# Antibody side chains at the surface of a DUF6795 protein

A methionine on a loop of the DUF6795 domain-containing protein from *Paucibacter aquatile* is touched by both chains of the antibody Fv examined here. Aromatic strand residues and scattered charges complete the site. All structures and binding outcomes here are computational predictions, and none has been measured.

Target sequence, possibly a single domain: MANSSPLVIFSQVKGTVLEQGRAVVGAVIERQVEWNDEKSTDRAKTAADGSFVLPALTRKASLLDRLLPSEPMVKQTILILHEGKSYKAWYFFKRNYKDNGELDGRPIQMVCRLEREPAKHGEVFGICELQ

Starting Fv: VH: QVQLVQSGAEVKKPGASVKVSCKASGYISTKLRFSWVRQAPGQGLEWMGVISLGGSPNYAQKLQGRVTMTTDTSTSTAYMELRSLRSDDTAVYYCARSHNKRFDVWGQGTTVTVSS VL: DIQMTQSPSSLSASVGDRVTITCRASEDIELELSWYQQKPGKAPKLLIYAADYLRTGVPSRFSGSGSGTDFTLTISSLQPEDFATYYCQQWKGPTTFGQGTKLEIK

Predicted starting complex, target first:
């Protein structure tokens, strides 16, 4: 596999957090990734309009030379933390290293309503509706 | 193709120690992780702990203090030593490749018999 | 530790039958569950991971389902080689296995 493109372990996410139709400002967006038996966490906050961006997480393609032959699997979790409560926005197992490969090439854009119960949208679990 | 080959069967007396080896061969990554799992006769599977080549182990709480896991990176070999053996330590001891907490490659097993 | 309870402990079935084995976790493990098959004298073999992802090379008659605390392994049409003991494994916390389900020929 001679490819200079980086491994995308979590594609860019754009989203908006609402509660009863109103923007939720200053909520913490916590992203947790488990890959290759290593865990990492990063965070963003919602802006005045409730919007947030999580940039793509990538790794060098040369790291595949250090992995035993096995099926790709990246555990992806996004939590919304607001007023002492935690809401599951995204829970998914990415089985490829392609950019936007979570949704078969479709960029991740979502609207997360805190009053909603978590549900499946395709193979993604959480409160957010995929656009 | 990764293969895990374990050392041979052992017969021990109570109070002794046993050290089982697990050698990895085939295509070898520097991030190889070994889990140890044992199975008493007629019983289910019990996880004992995990260690990466060149890394520090993480032990099952029940076995903390009696088990030592080590590796030799030059030979791609993991070792598990269980001390102060009791008759209820009689089991087949497996090593397995641990990748994303899945055990997708297993050794053939090492039978350890502890008899008084 | 998270306890895993399988049901039934054993069952008898005939070639061609559809069988269902369940696994219950003592607390929410989301989708962090795998299924293994073990034949006498052999090491366990991984079948399914992340609750419902079939490992490459495992026959499509095997399927997994469930989330949270309740999980199911289904074999849609039993073959002679499917008679074995099946274990679930959680990996949300320090890994633990179910006690096993022995599937025997009727």
């Amino acid at each position: 596999m001679a490819n200079s493109s980086p491994l995308v372990i979590f594609s860019q996410v754009k989203g908006t957090v609402l509660e009863q139709g109103r923007a939720v400002v200053g909520a913490v967006i916590e992203r947790q990734v488990e890959w290759n038996d290593e865990k990492s966490t990063d965070r963003a906050k919602t802006a005045a309009d409730g919007s947030f961006v999580l940039p793509a997480l990538t790794r060098k393609a040369s790291l595949l030379d250090r992995l035993l032959p096995s099926e790709p699997m990246v555990k992806q979790t996004i939590l919304i933390l607001h007023e002492g409560k935690s809401y599951k926005a995204w829970y998914f197992f990415k089985r490829n290293y392609k950019d936007n490969g979570e949704l078969d090439g479709r960029p991740i854009q979502m609207v997360c309503r805190l009053e909603r119960e978590p549900a499946k949208h395709g193979e993604v679990f959480g409160i957010c509706e995929l656009q | 193709q990764v293969q895990l080959v374990q050392s041979g069967a052992e017969v021990k007396k109570p109070g002794a120690s046993v050290k089982v080896s697990c050698k990895a061969s085939g295509y070898i990554s520097t991030k190889l992780r070994f889990s140890w799992v044992r199975q008493a006769p007629g019983q289910g599977l019990e996880w004992m702990g995990v260690i990466s080549l060149g890394g520090s182990p993480n032990y099952a709480q029940k076995l903390q203090g009696r088990v030592t896991m080590t590796t030799d990176t030059s030979t791609s070999t993991a070792y598990m030593e269980l001390r102060s053996l009791r008759s209820d330590d009689t089991a087949v001891y497996y090593c397995a490749r641990s990748h994303n907490k899945r055990f997708d490659v297993w050794g053939q097993g090492t039978t350890v018999t502890v008899s008084s | 530790d998270i306890q895993m309870t399988q049901s039934p402990s054993s069952l008898s079935a005939s070639v061609g039958d559809r069988v269902t084995i369940t696994c219950r976790a003592s607390e929410d493990i989301e989708l962090e569950l795998s299924w293994y098959q073990q034949k006498p004298g052999k090491a366990p073999k991984l079948l399914i991971y992340a609750a419902d992802y079939l490992r490459t090379g495992v026959p499509s008659r095997f399927s997994g389902s469930g989330s949270g605390t309740d999980f199911t392994l289904t074999i849609s049409s039993l073959q002679p080689e499917d008679f074995a003991t099946y274990y679930c494994q959680q990996w949300k916390g320090p890994t633990t296995f179910g006690q096993g389900t022995k599937l025997e020929i009727k």

Numbering is sequential along each chain. H: and L: mark the antibody's heavy and light chains, and target residues have no prefix. Each design makes one swap in the parent sequence, the best design up to that point.

## 1. Design L:p.Glu32Ile

L:Glu32, in CDR-L1, forms a salt bridge with Lys75. With isoleucine here, the Fv is expected to be a much weaker binder, and the swap is discarded. The complex cannot be modelled with confidence, so its contacts are unknown. A hydrophobic side chain plausibly leaves the lysine's charge uncompensated.

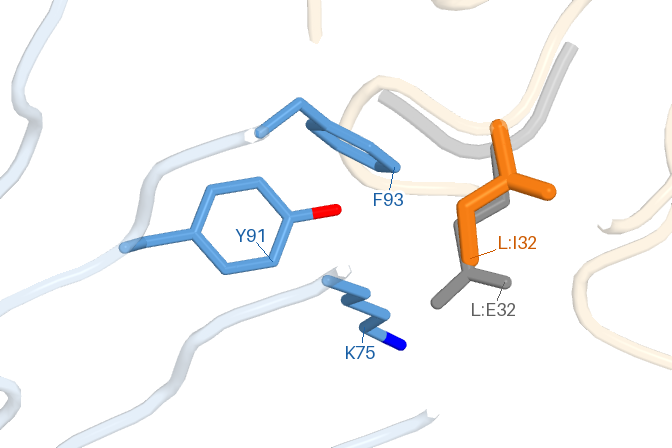
L:p.Glu32Ile near Lys75, Tyr91 and Phe93, with the old side chain gray, the new one orange and target residues blue. Dashes in these pictures mark polar contacts in a single prediction; the text counts only contacts that most of the models share.

## 2. Design L:p.Arg55Lys

In CDR-L2, L:Arg55 only grazes Glu71. Its replacement by lysine is predicted to be neutral, leaving the parent sequence in place. Lysine keeps the charge and the marginal contact, which probably explains the similarity.

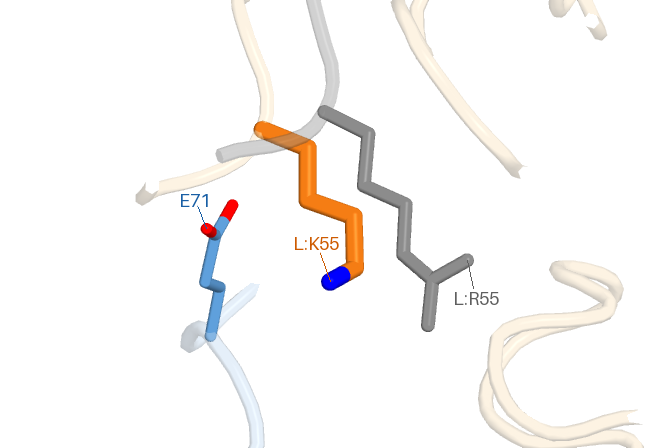
L:p.Arg55Lys beside Glu71.

## 3. Design L:p.Tyr53Phe

L:Tyr53, also in CDR-L2, lies against Phe93 and Arg95 and hydrogen-bonds to Glu123 and the Phe93 backbone. The calculation has no real preference between the two rings, so tyrosine stays. Phenylalanine retains only the packing against Arg95, suggesting that the hydroxyl's bonds add little.

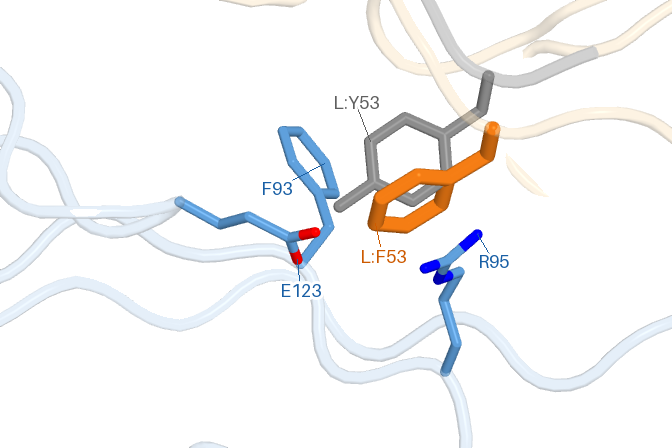
L:p.Tyr53Phe with Phe93, Arg95 and Glu123.

## 4. Design H:p.Asn100Asp

H:Asn100, in CDR-H3, hydrogen-bonds to the backbones of Asn36, Asp37 and Met73 and rests against Met73. Aspartate is expected to enhance affinity greatly, and this design becomes the parent sequence.

The new residue leaves Met73 and packs against Trp35 and Asn36, keeping the bonds to Asn36 and Asp37. Nearby, H:His99 gains a hydrogen bond to Asn36, and H:Arg97 one to Ser70. A carboxylate is a good acceptor for backbone NH groups, which may outweigh repulsion from the neighboring Asp37.

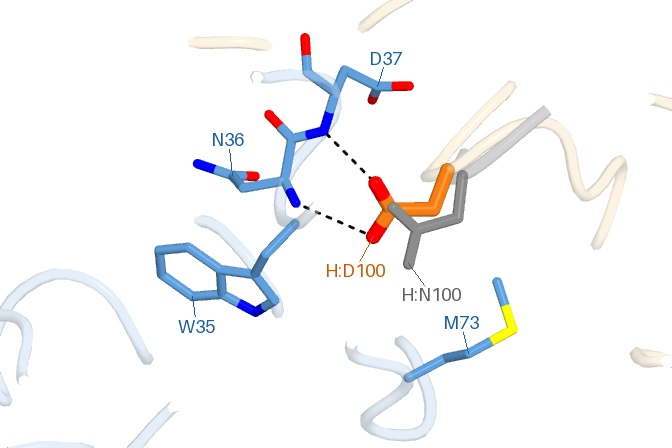
H:p.Asn100Asp among Trp35, Asn36, Asp37 and Met73.

## 5. Design H:p.Asp100Glu

This swap adds one methylene to H:Asp100, which sits against Trp35, Asn36 and Asp37. The design underperforms badly in silico, and aspartate is retained. Glutamate keeps a bond to the Asn36 backbone but gives up Trp35 and Asp37 and touches Met73 instead. Charge alone seems insufficient: the carboxylate probably needs a short reach.

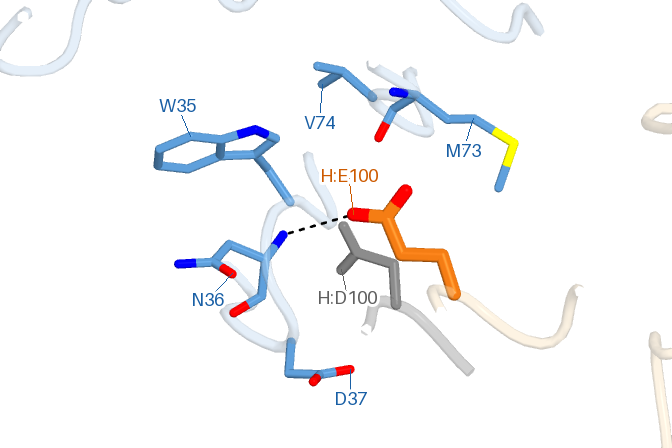
H:p.Asp100Glu with Trp35, Asn36, Asp37, Met73 and Val74.

## 6. Design H:p.Ser29Val

H:Ser29, in CDR-H1, contacts Arg66 and hydrogen-bonds to its backbone. Valine leaves predicted affinity about the same and is not adopted. Lacking a hydroxyl, it merely brushes Arg66 and Leu68, so the serine's bond appears dispensable.

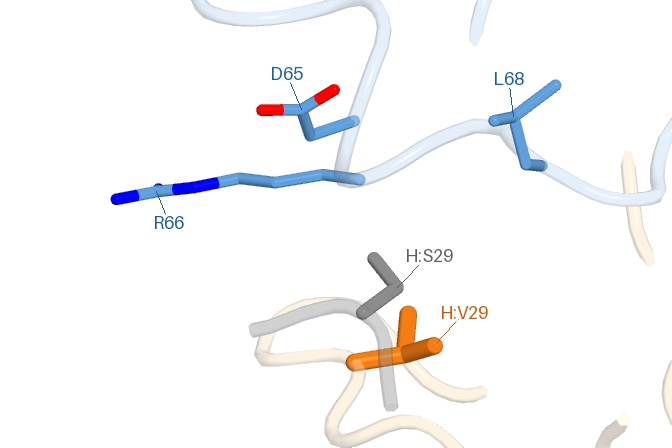
H:p.Ser29Val near Asp65, Arg66 and Leu68.

## 7. Design H:p.Arg102Leu

Within CDR-H3, H:Arg102 packs against Met73 and hydrogen-bonds to the Glu71 backbone. Leucine is disfavored by the calculation, so arginine remains. The Met73 contact survives, but the backbone bond disappears, as do bonds from H:His99 and H:Asp104 to Ser70. The position likely needs a hydrogen-bond donor as well as an aliphatic surface.

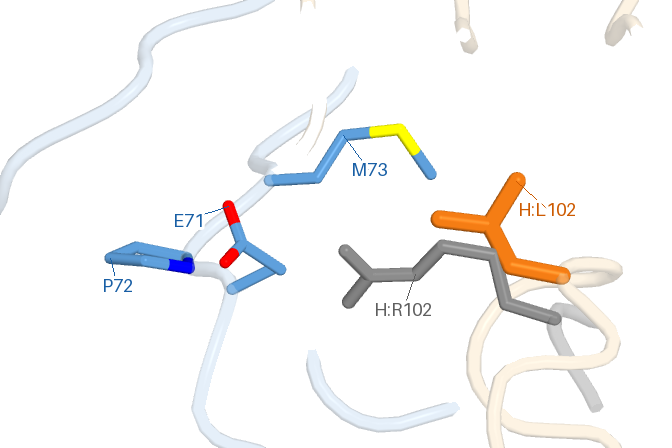
H:p.Arg102Leu alongside Glu71, Pro72 and Met73.

## 8. Design H:p.Ser29Gln

Here the longer glutamine replaces H:Ser29, the partner of the Arg66 backbone. The predicted effect is negligible, and the parent sequence stands. Glutamine makes only glancing contact with Asp65 and Leu68, while H:Arg97 and H:Asp104 lose their bonds to Ser70. The tolerance suggests a peripheral position with room to spare.

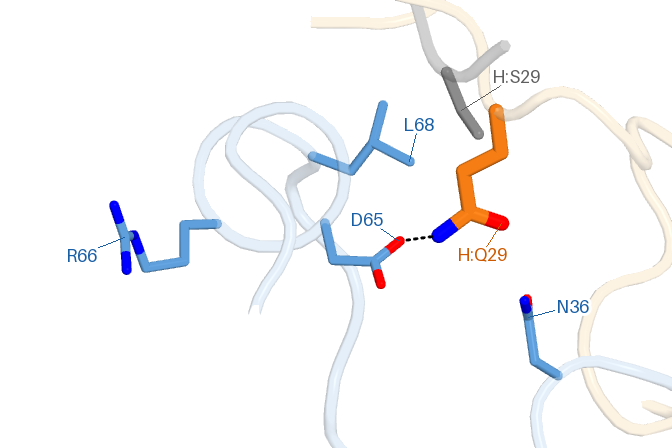
H:p.Ser29Gln with Asn36, Asp65, Arg66 and Leu68.

## 9. Design L:p.Tyr49Arg

The framework residue L:Tyr49 hydrogen-bonds to Glu71 and packs against both it and Met73. The arginine variant performs on a par with the parent sequence in silico and is set aside. It preserves the packing and forms a salt bridge with Glu71, while L:Asp52 pairs with Arg95. Exposed ion pairs may do little more than repay the cost of displacing water.

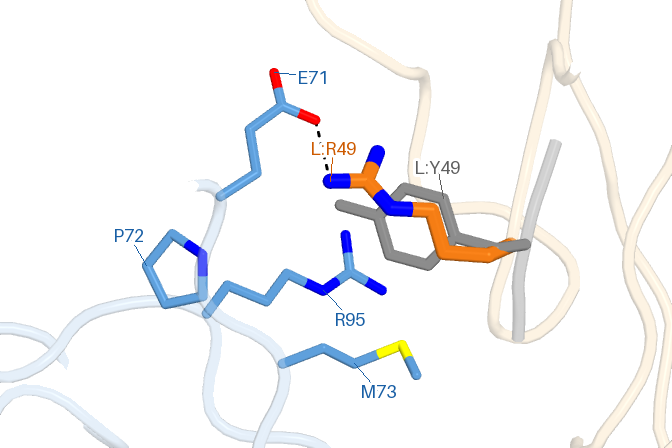
L:p.Tyr49Arg near Glu71, Pro72, Met73 and Arg95.

## 10. Design L:p.Glu30Asp

L:Glu30, in CDR-L1, forms a salt bridge with Lys88 and both packs against and hydrogen-bonds to Tyr91. Shortening it is expected to reduce affinity, so glutamate is kept. Aspartate maintains the salt bridge and packing but loses the Tyr91 bond, and several CDR-H3 contacts with Ser70 and Asn36 lapse. The shorter reach may shift the Fv's seating.

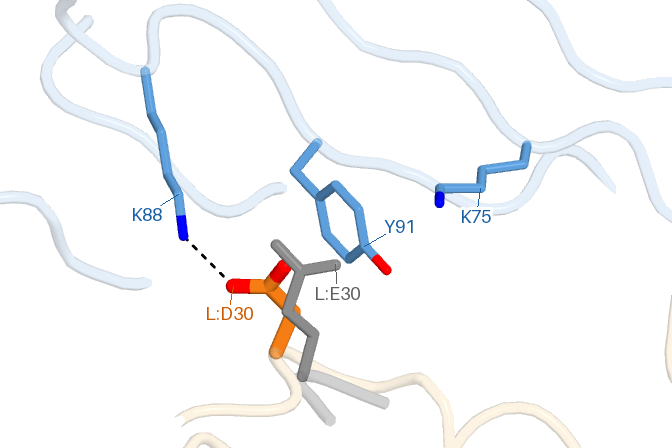
L:p.Glu30Asp with Lys75, Lys88 and Tyr91.

## 11. Design H:p.Ser29Thr

Threonine adds a methyl group to H:Ser29, which touches Arg66 and bonds to its backbone. This swap is predicted to be neutral, and serine stays. Threonine keeps both interactions and also reaches Leu67. As with valine and glutamine, the local contacts seem to matter little.

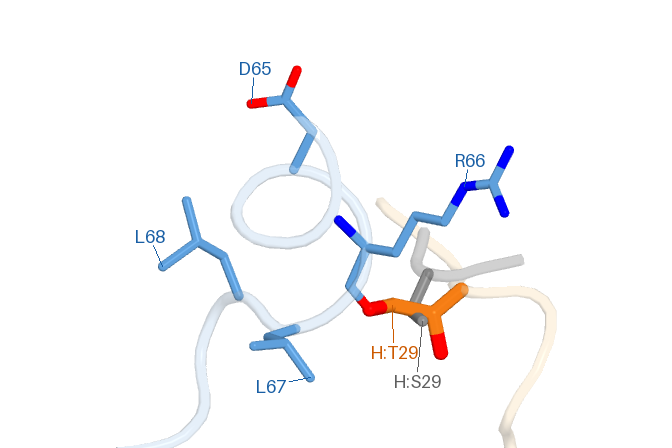
H:p.Ser29Thr beside Asp65, Arg66, Leu67 and Leu68.

## 12. Design H:p.Asp104Gly

H:Asp104, near the end of CDR-H3, hydrogen-bonds to Ser70. The glycine design outperforms the parent sequence in silico and takes its place.

Glycine makes no persistent target contact, but H:Arg97 gains a bond to the Leu68 backbone. Removing the carboxylate may free that arginine or let the loop settle differently. L:Glu30 loses its bond to Tyr91, so that loss alone is unlikely to explain design 10.

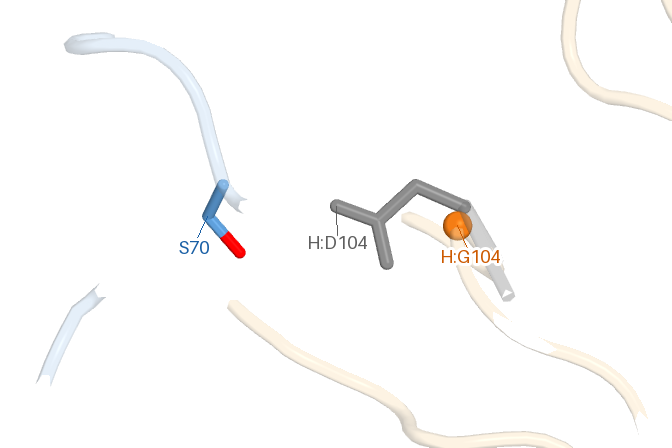
H:p.Asp104Gly next to Ser70.

## 13. Design H:p.Asp100His

An imidazole replaces the carboxylate of H:Asp100, which contacts Trp35, Asn36 and Asp37. The swap is predicted to be strongly deleterious and is rejected. Histidine packs against Trp35, Asn36 and Met73 and bonds to Asn36, but loses Asp37. H:Arg97 and H:His99 also lose their bonds to Ser70. Taken with asparagine and glutamate, this suggests that small size and negative charge are needed together.

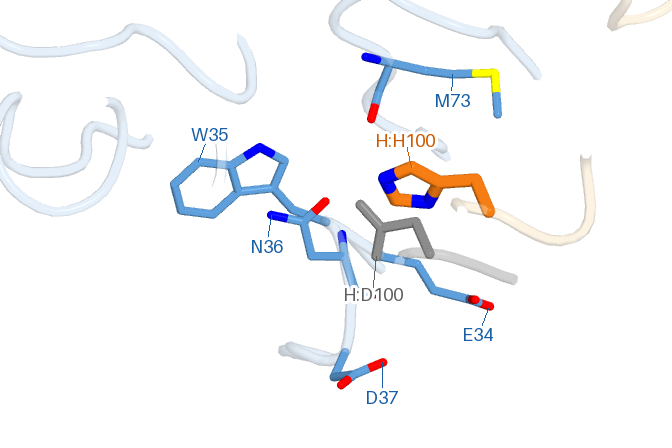
H:p.Asp100His among Glu34, Trp35, Asn36, Asp37 and Met73.

## 14. Design H:p.Ile28Thr

H:Ile28, in CDR-H1, has no lasting contact with the target. The threonine variant is expected to be a stronger binder and is carried forward. Threonine makes no steady contact either, but H:Val2 now packs against Leu68, H:Tyr27 meets Leu67, and H:Ser29 bonds to Asp65. The effect seems indirect, perhaps a repositioning of CDR-H1, and the contacts do not establish its cause.

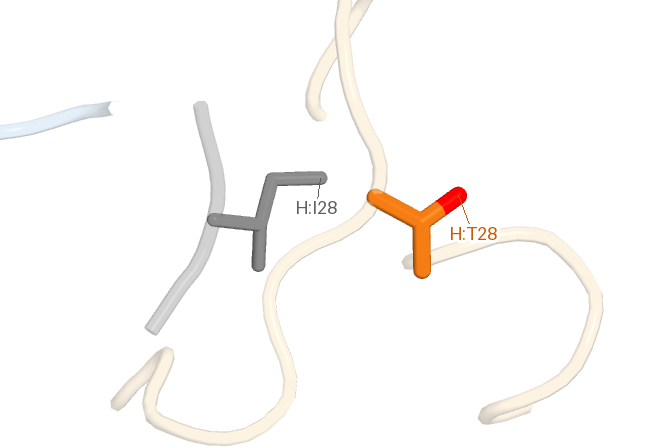
H:p.Ile28Thr, with the old binder superposed on the new pose and no target residue close enough to draw.

## The resulting Fv and the preferences of the site

The best design combines H:p.Asn100Asp, H:p.Asp104Gly and H:p.Ile28Thr. It far outperforms the starting Fv in silico, and its interface is modelled with confidence.

Final Fv: VH: QVQLVQSGAEVKKPGASVKVSCKASGYTSTKLRFSWVRQAPGQGLEWMGVISLGGSPNYAQKLQGRVTMTTDTSTSTAYMELRSLRSDDTAVYYCARSHDKRFGVWGQGTTVTVSS VL: DIQMTQSPSSLSASVGDRVTITCRASEDIELELSWYQQKPGKAPKLLIYAADYLRTGVPSRFSGSGSGTDFTLTISSLQPEDFATYYCQQWKGPTTFGQGTKLEIK

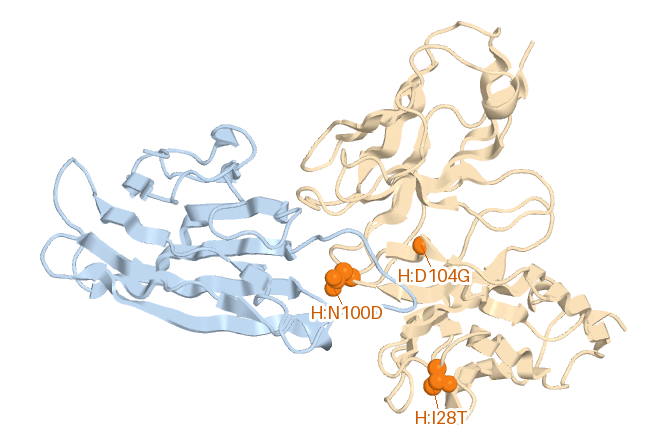
The final complex, with the target pale blue, the binder pale orange and side chains that differ from the start as orange spheres.

The predictions favor a short carboxylate, H:Asp100, against Trp35, Asn36 and Asp37, and an acidic L:Glu32 opposite Lys75. They also favor the longer acid, L:Glu30, beside Lys88 and Tyr91, and H:Arg102, which combines packing on Met73 with a bond to the Glu71 backbone. Glycine at H:104 and threonine at H:28 appear to help indirectly. H:29, L:49, L:53 and L:55 tolerate the swaps tried.

L:Leu31 and L:Trp91 cover Phe93, H:Arg33 pairs with Asp37, and H:Arg97 and H:His99 hold Ser70, although these residues remain untested. The calculations argue against a longer or uncharged residue at H:100, a shorter acid at L:30, and purely hydrophobic replacements for L:Glu32 or H:Arg102.